How does a small helical protein grip a surface that is greasy in the middle and charged around the rim? The target is a TetR family transcriptional regulator from Kordiimonas, possibly one domain of it; proteins of this family bind DNA and typically repress genes. The site presents M27, L30, M41 and Y42 as an oily, partly aromatic patch. Lysines K38, K43, K46 and K48 surround it, with the acid E49 among them. A binder must bury nonpolar surface in the patch and still satisfy the polar groups at its edge.

Target sequence: MSRSKRNELLEKALIAFNRGGYYAVGMDRLVKETGISKTSMYKHFKTKEDLIEAVLRLRDEKFRGWLVGRIDSLAQDPVGRLLAMFDALDEWFHTKEFRSCMFIRASSEYPDSNHQVYKVSAEHKRLILNYVTGLAQQAGVEDPILLAKQLLLLKEGAIVTAHMLGPDGVQHTAKEAAKTLIYASLKKAPTPLAESIPQSAPDA

The binder is a minibinder whose helix 1 and helix 2 both face this site.

Starting binder sequence: GLEELKERLLRRLYDADNELWALMNALAAEADEELGGERADRLIEAVDREASKIMSAITRMIEIIRRAR

Predicted complex (target, then binder):
Amino acid sequence: MSRSKRNELLEKALIAFNRGGYYAVGMDRLVKETGISKTSMYKHFKTKEDLIEAVLRLRDEKFRGWLVGRIDSLAQDPVGRLLAMFDALDEWFHTKEFRSCMFIRASSEYPDSNHQVYKVSAEHKRLILNYVTGLAQQAGVEDPILLAKQLLLLKEGAIVTAHMLGPDGVQHTAKEAAKTLIYASLKKAPTPLAESIPQSAPDA
Amino acid sequence: GLEELKERLLRRLYDADNELWALMNALAAEADEELGGERADRLIEAVDREASKIMSAITRMIEIIRRAR
Repeated sequence: MSRSKRNELLEKALIAFNRGGYYAVGMDRLVKETGISKTSMYKHFKTKEDLIEAVLRLRDEKFRGWLVGRIDSLAQDPVGRLLAMFDALDEWFHTKEFRSCMFIRASSEYPDSNHQVYKVSAEHKRLILNYVTGLAQQAGVEDPILLAKQLLLLKEGAIVTAHMLGPDGVQHTAKEAAKTLIYASLKKAPTPLAESIPQSAPDA
Repeated sequence: GLEELKERLLRRLYDADNELWALMNALAAEADEELGGERADRLIEAVDREASKIMSAITRMIEIIRRAR
């Protein structure tokens, strides 16, 4: 199978798994939704779990590439980029494709921490943590690792809340909590209140 | 309780389905090595018609367990 055709299969399988979960999407459904024969699937993937791992690796690469790129387009400074993560997430919450976190679902269906599907899902979270830690370091905060872990908690909570309760207000709530944490963590202190008061308006 | 039992039984059936895939992968690889592409594909397609019946039966067993009260 060519690399281009393999990626097409993985893209179609990703859609099927995102909609139906990993256990419930069997071979017959995969054939119907991908258009790839059973024989070809057997030749290219030793097990269904190998296919699931490949799909999750593709999802990780695409999600992180999109997230980083969108954050970079929304803000130029490290503090702004940390906050822009929640704006990017809100865009995702409003897509047709949003069905919560595929990696959390994978870890729930494959709960053994030694299983290949669990491991690739946990690695995704570690890669996100590393990216956010890098932004926190660039921002000059006192404890970048602690801040990044706190922001990851907010990110994961936002995803769960948007999925279970709908996305309205979720981005605003998460972003306001993130501002509080970021500014508390800055060694040089947040912008003074006098500077944040509208200077061209009455002293509100 | 019942939900914990269901989880254990379903996990065993998902593992069986995964192992059937692994068997079909191994058979396909061996057939391709010995017979070559088109001949191997025809043999494996014939074997898969029986494997598909097994996968369907596993799916039905999963549904029975999920619906158990």

Every structure and every outcome here is computed, and no laboratory measurement of affinity supports any of them. Each mutant is built from the parent, meaning the best design so far, and is compared with it.

What follows from changing Y14F and W21G together in helix 1? In the parent, Y14 packs against the target's Y23. W21 reaches target M27, L30, M41, Y42, F45, T47 and K48, and its side chain hydrogen-bonds to the backbone of F45.

Prediction: the double mutant is expected to reduce affinity greatly, and the parent stays. The model gives no reliable placement for F14 or G21, so no new contacts can be read. Glycine has no side chain to fill the space of an indole, which probably matters, but the pair cannot be split.

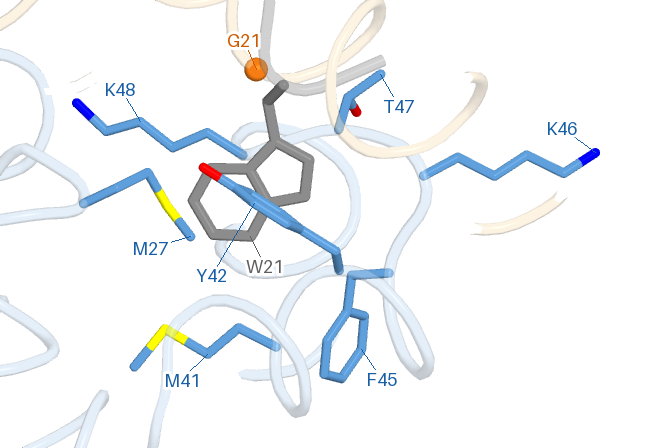
Close-up of W21G, with the old side chain gray, the new one orange and target residues M27, M41, Y42, F45, K46, T47 and K48 blue. In every panel, a dashed line is a polar contact in that particular model; the text goes by what most predictions agree on, which may be fewer bonds.

N25, also in helix 1, uses its side chain to hydrogen-bond to the backbone of the target's Y42, and it packs on target K46. How does N25Y compare?

Prediction: deleterious. Y25 packs on target F45 and K46, but the hydrogen bond to Y42 is gone. The added ring probably does not repay the lost polar link. The parent is kept.

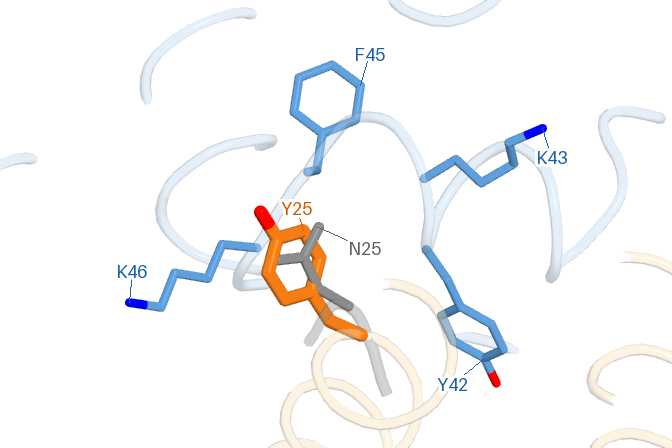
Close-up of N25Y with target residues Y42, K43, F45 and K46.

Now take N18D in helix 1 with E45K in helix 2. N18 packs on the target's T47 and E49 and hydrogen-bonds to E49 and to the backbone of K48 and E49. E45 only grazes target T39. What does the pair do?

Prediction: neutral, so the parent stands. D18 forms a salt bridge with target K48 but also sits near the like charge of E49, while K45 makes no lasting contact. Attraction and repulsion may roughly offset each other at position 18.

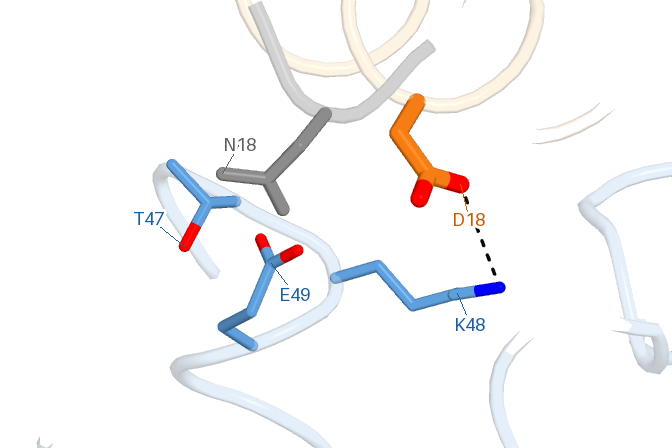
Close-up of N18D with target residues T47, K48 and E49.

In helix 2, M55 packs on the target's M27 and Y42. What does M55Y do?

Prediction: this change is predicted to be beneficial, and the mutant becomes the parent. Y55 packs on target M27 and K38. Elsewhere, the binder's D17 gains a side-chain hydrogen bond to the backbone of M27, and W21 now also reaches L51. An aromatic ring with a polar edge plausibly suits a spot between a methionine and a lysine.

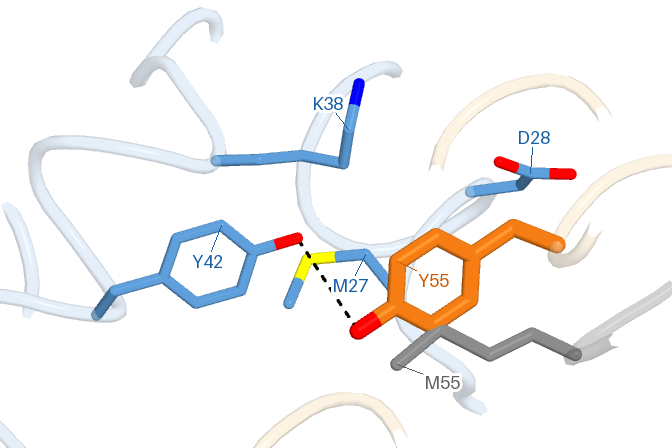
Close-up of M55Y with target residues M27, D28, K38 and Y42.

Consider Y14D in helix 1 combined with S56N in helix 2. Y14 now packs on target Y23 and A24, and S56 lies at the fringe of contact with target D28. Does the pair help or hurt?

Prediction: strongly damaging; the parent is retained. D14 gains a salt bridge with target K48 and a hydrogen bond to Y110, and the backbone of N56 hydrogen-bonds to D28. Even so, D14 loses the packing on A24 and sits close to the acid E49. Losing the aromatic ring is a likely cause, though S56N changes at the same time.

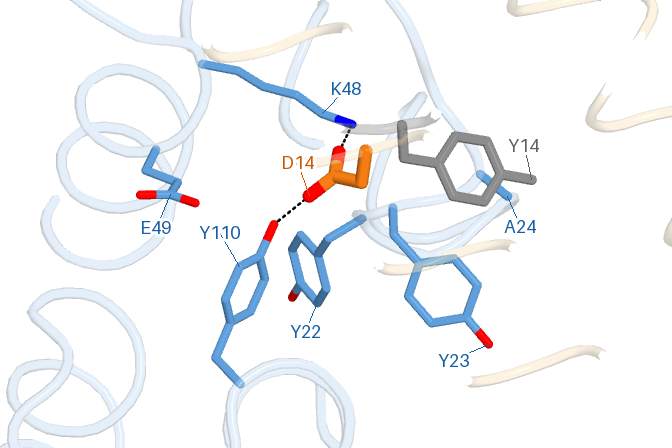
Close-up of Y14D with target residues Y22, Y23, A24, K48, E49 and Y110.

What if W21 becomes leucine, with nothing else altered? In this parent the tryptophan packs on target M27, L30, M41, Y42, T47, K48 and L51, and it keeps its hydrogen bond to the backbone of F45.

Prediction: W21L is expected to reduce affinity, and the parent stays. L21 still packs on target M27, Y42, T47 and K48, but it loses L30, M41, L51 and the hydrogen bond. Being nonpolar seems not to be enough; leucine is smaller and has no polar group to offer F45.

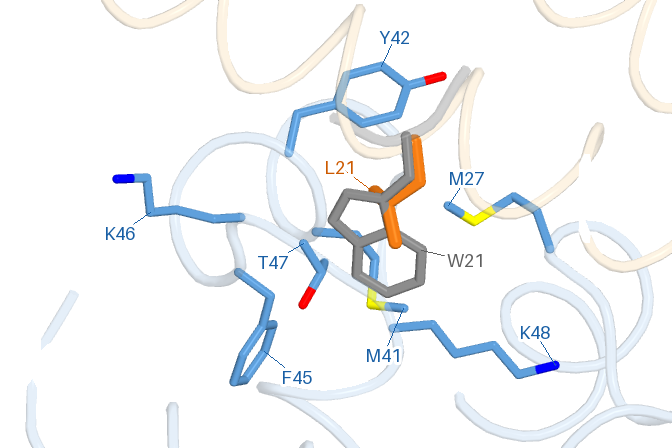
Close-up of W21L with target residues M27, M41, Y42, F45, K46, T47 and K48.

The next mutant joins N18D to W21N, both in helix 1. N18 packs on target K48 and hydrogen-bonds to E49, while W21 holds the broad contacts just described. What is the outcome?

Prediction: a large loss, so the parent is unchanged. Neither new residue has a trustworthy modelled position. N18D was neutral in its earlier pairing, which points toward W21N: asparagine is small and polar where the target is oily. That earlier test used a different parent and partner, so the inference is not firm.

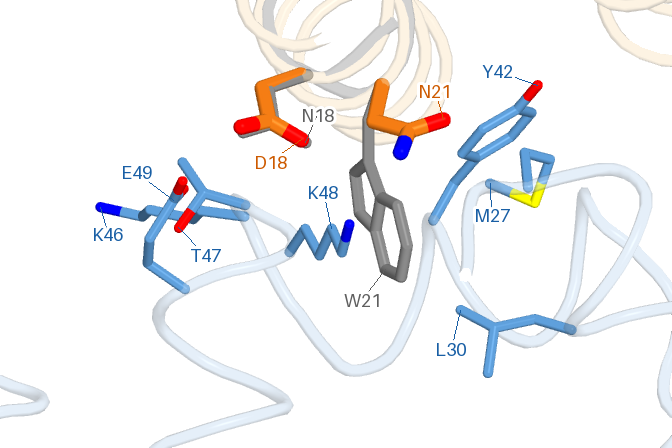
W21N and N18D laid onto the earlier design's pose, with target residues M27, L30, Y42, K46, T47, K48 and E49.

G1 lies in the loop at the start of the chain and has no steady contact with the target. What does G1S change?

Prediction: neutral, and the parent carries on. S1 makes no steady contact either, which fits a small change away from the interface.

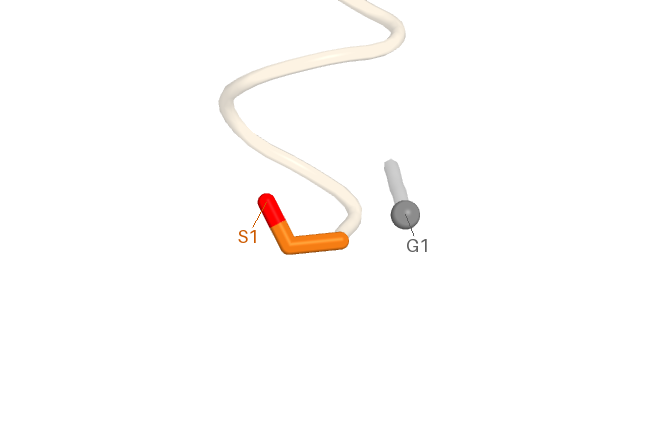
Close-up of G1S, where no target residue is close enough to be drawn.

A22, in helix 1, lightly touches the target's K46 and T47; E45, in helix 2, grazes T39. How do A22F and E45P fare together?

Prediction: the pair is predicted to be tolerated, without gain, and the parent stays. F22 packs on target K46 and T47, while P45 touches nothing steadily. Binder D41 loses its salt bridge with target K43, and D48 loses packing on K38 and T39. The new packing may be offset by these losses.

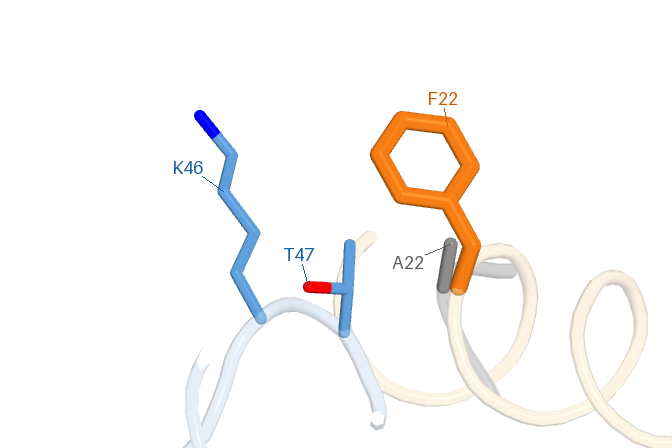
Close-up of A22F with target residues K46 and T47.

Helix 1 also holds D17, whose side chain hydrogen-bonds to the backbone of the target's M27. What happens when D17A is joined to A22K, replacing the alanine near target K46 and T47?

Prediction: deleterious; the parent holds. A17 has no steady contact, and K22 packs on target T47. Alanine cannot replace the lost hydrogen bond, and a lysine beside K46 adds like charge to the area. Either could contribute.

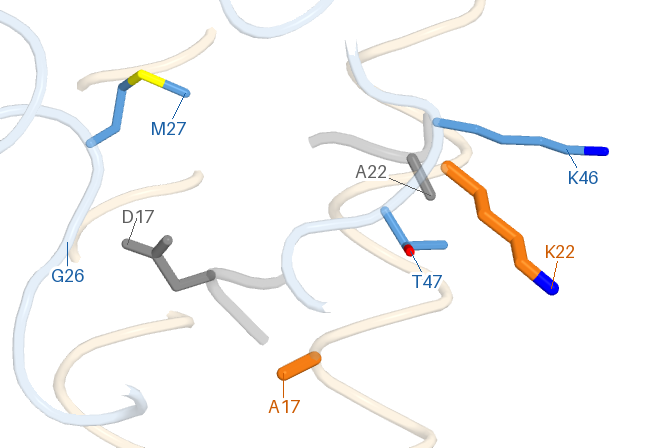
Close-up of A22K and D17A with target residues G26, M27, K46 and T47.

D32, toward the end of helix 1, has no steady target contact. Does D32E matter?

Prediction: neutral, with the parent kept. E32 also stays clear of the target, and the charge is unchanged.

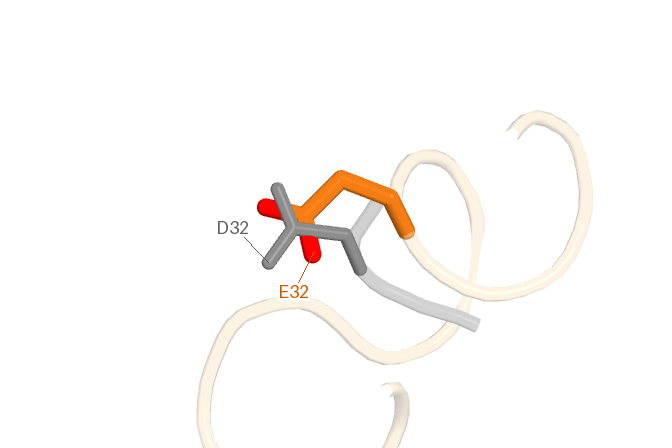
Close-up of D32E, where no target residue is close enough to be drawn.

Positions 17 and 22 can be changed another way, with D17L and A22E. The parent again has D17 hydrogen-bonded to the backbone of target M27 and A22 brushing K46 and T47. What is the effect?

Prediction: severely damaging, and the parent remains. L17 makes no steady contact; E22 packs on target T47 but lies near the like charge of E49. Binder Y55 also loses its packing on K38. The lost hydrogen bond and the added repulsion are both plausible causes, and they cannot be separated.

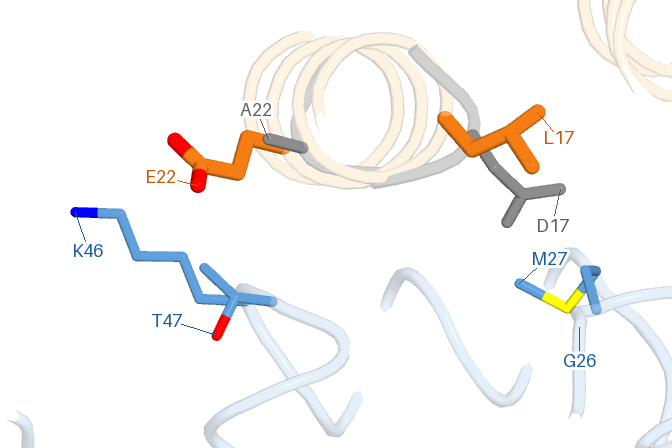
Close-up of A22E and D17L with target residues G26, M27, K46 and T47.

M24 in helix 1 packs on the target's Y42, which A51 in helix 2 only lightly touches. What do M24I and A51I do?

Prediction: neutral; the parent is not replaced. I24 still packs on target Y42, and I51 touches it as lightly as alanine did. One nonpolar side chain replacing another at position 24 probably preserves the character of the contact.

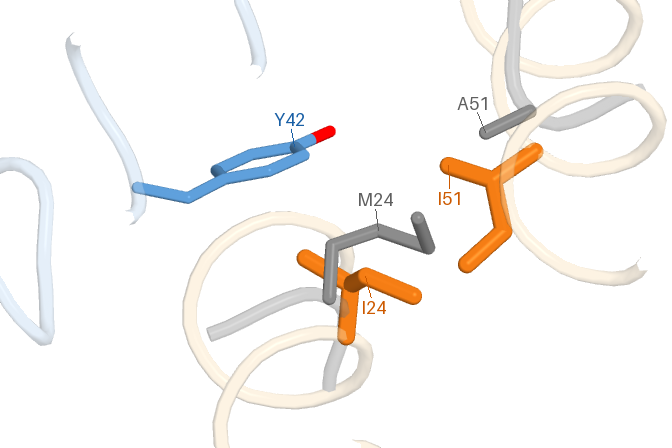
Close-up of M24I and A51I with target residue Y42.

Next, D17S in helix 1 meets D41G in helix 2. D17 hydrogen-bonds to the backbone of target M27, and D41 forms a salt bridge with target K43. How does the mutant compare?

Prediction: this pair is expected to reduce affinity, so the parent stays. Neither S17 nor G41 keeps a steady contact. Two polar links disappear together, a reasonable explanation that does not show which matters more.

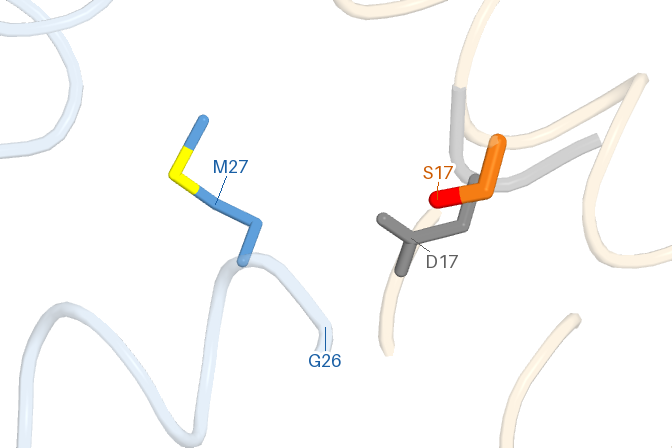
Close-up of D17S with target residues G26 and M27.

D32E returns, now with T59E. T59, in helix 2, hydrogen-bonds to the target's D28, while D32 touches nothing. What does the combination do?

Prediction: advantageous, and the mutant becomes the parent. D32E alone was neutral in this same parent, so T59E probably accounts for most of the gain. The contacts do not explain it: E59 barely meets D28, another acid, and the old hydrogen bond is lost.

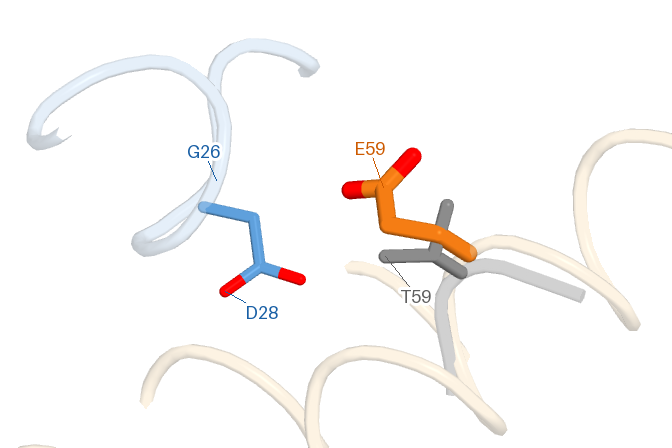
Close-up of T59E with target residues G26 and D28.

Y55 packs on target M27 and K38 from helix 2, whereas R66, farther along that helix, has no steady contact. What results from Y55F with R66N?

Prediction: deleterious, and the parent is kept. F55 packs on the same two target residues, and N66 touches neither them nor others steadily. Binder D48 loses its salt bridge with K38. The missing hydroxyl at position 55 may matter, but R66N is not excluded.

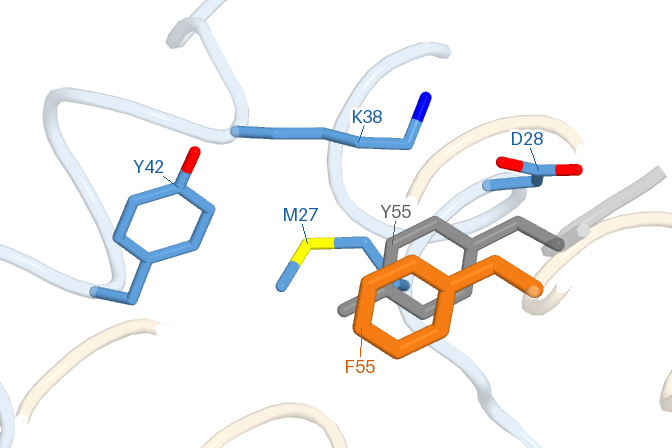
Close-up of Y55F with target residues M27, D28, K38 and Y42.

In helix 1, N18 hydrogen-bonds to target E49 and to the backbone of K48; N25 does so to the backbone of Y42 and packs on K46. What do N18G and N25S do together?

Prediction: the double mutant is expected to enhance affinity and becomes the parent. G18 has no steady contact, but S25 keeps the hydrogen bond to the backbone of Y42 and packs on Y42 and K46. Binder Y55 also gains a hydrogen bond to Y42. A small polar residue seems to suit position 25; why losing N18's contacts costs so little is unclear.

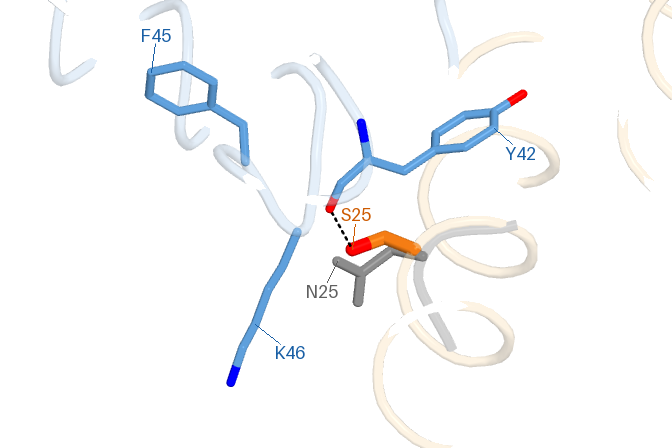
Close-up of N25S with target residues Y42, F45 and K46.

Y14 packs on target Y23 and A24 and hydrogen-bonds to the backbone of A24, while S52 in helix 2 hydrogen-bonds to K38. What follows from Y14L and S52A?

Prediction: strongly deleterious, and the parent stands. L14 still packs on target Y23 and A24, but A52 barely meets K38. Both side chains lose their hydrogen bonds, a likely shared cause.

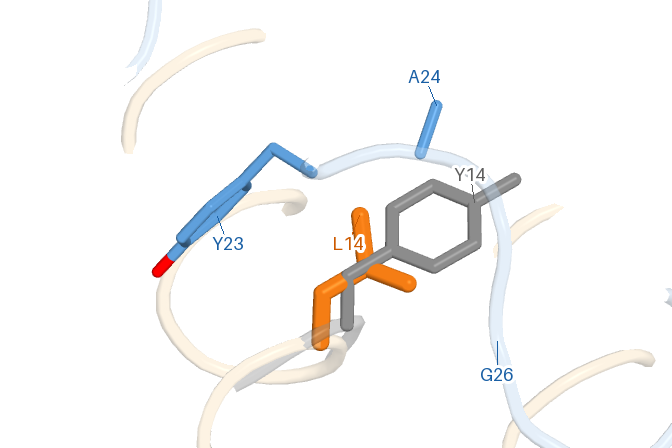
Close-up of Y14L with target residues Y23, A24 and G26.

The best design overall therefore carries N18G, N25S, D32E, M55Y and T59E, and its predicted improvement over the starting binder is large.

Final binder sequence: GLEELKERLLRRLYDADGELWALMSALAAEAEEELGGERADRLIEAVDREASKIYSAIERMIEIIRRAR

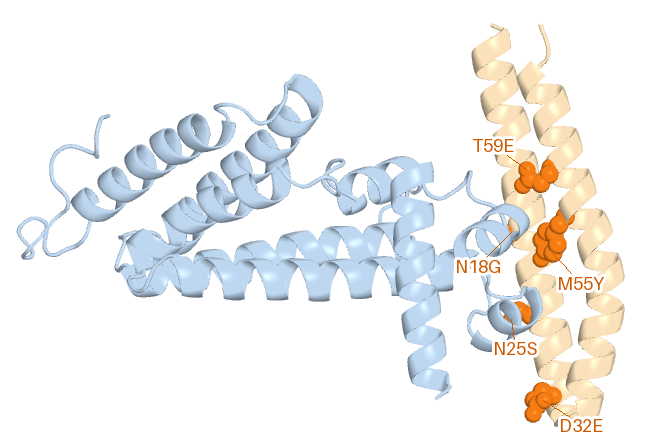
The whole final complex, with the target pale blue, the binder pale orange and the side chains that differ from the start shown as orange spheres.

What does this target want from a binder? The predictions favor a large aromatic at position 21, able to fill the patch around M27, L30, M41 and Y42 and to hydrogen-bond to the backbone of F45. Leucine alone loses there, and glycine and asparagine appear only in heavily losing pairs. Tyrosine is favored at 14, where phenylalanine, aspartate and leucine all accompany large losses, though never alone. Tyrosine also suits 55, beside M27 and K38; phenylalanine looks weaker, with some doubt.

Around the rim, polar groups need to be well placed. Aspartate at 17 is worth keeping for the backbone of M27, since every replacement came in a losing pair. At 25, a small polar side chain is preferable to a bulky ring. Glutamate at 59 is favored for reasons the contacts leave open. Positions 1 and 32 tolerate the changes tried, as do 24 and 51 when changed together to isoleucine. The things to avoid are shrinking W21, stripping the hydrogen bonds near M27 and Y42, and counting on a new acid near E49, which never brought a predicted gain even when it also found a lysine.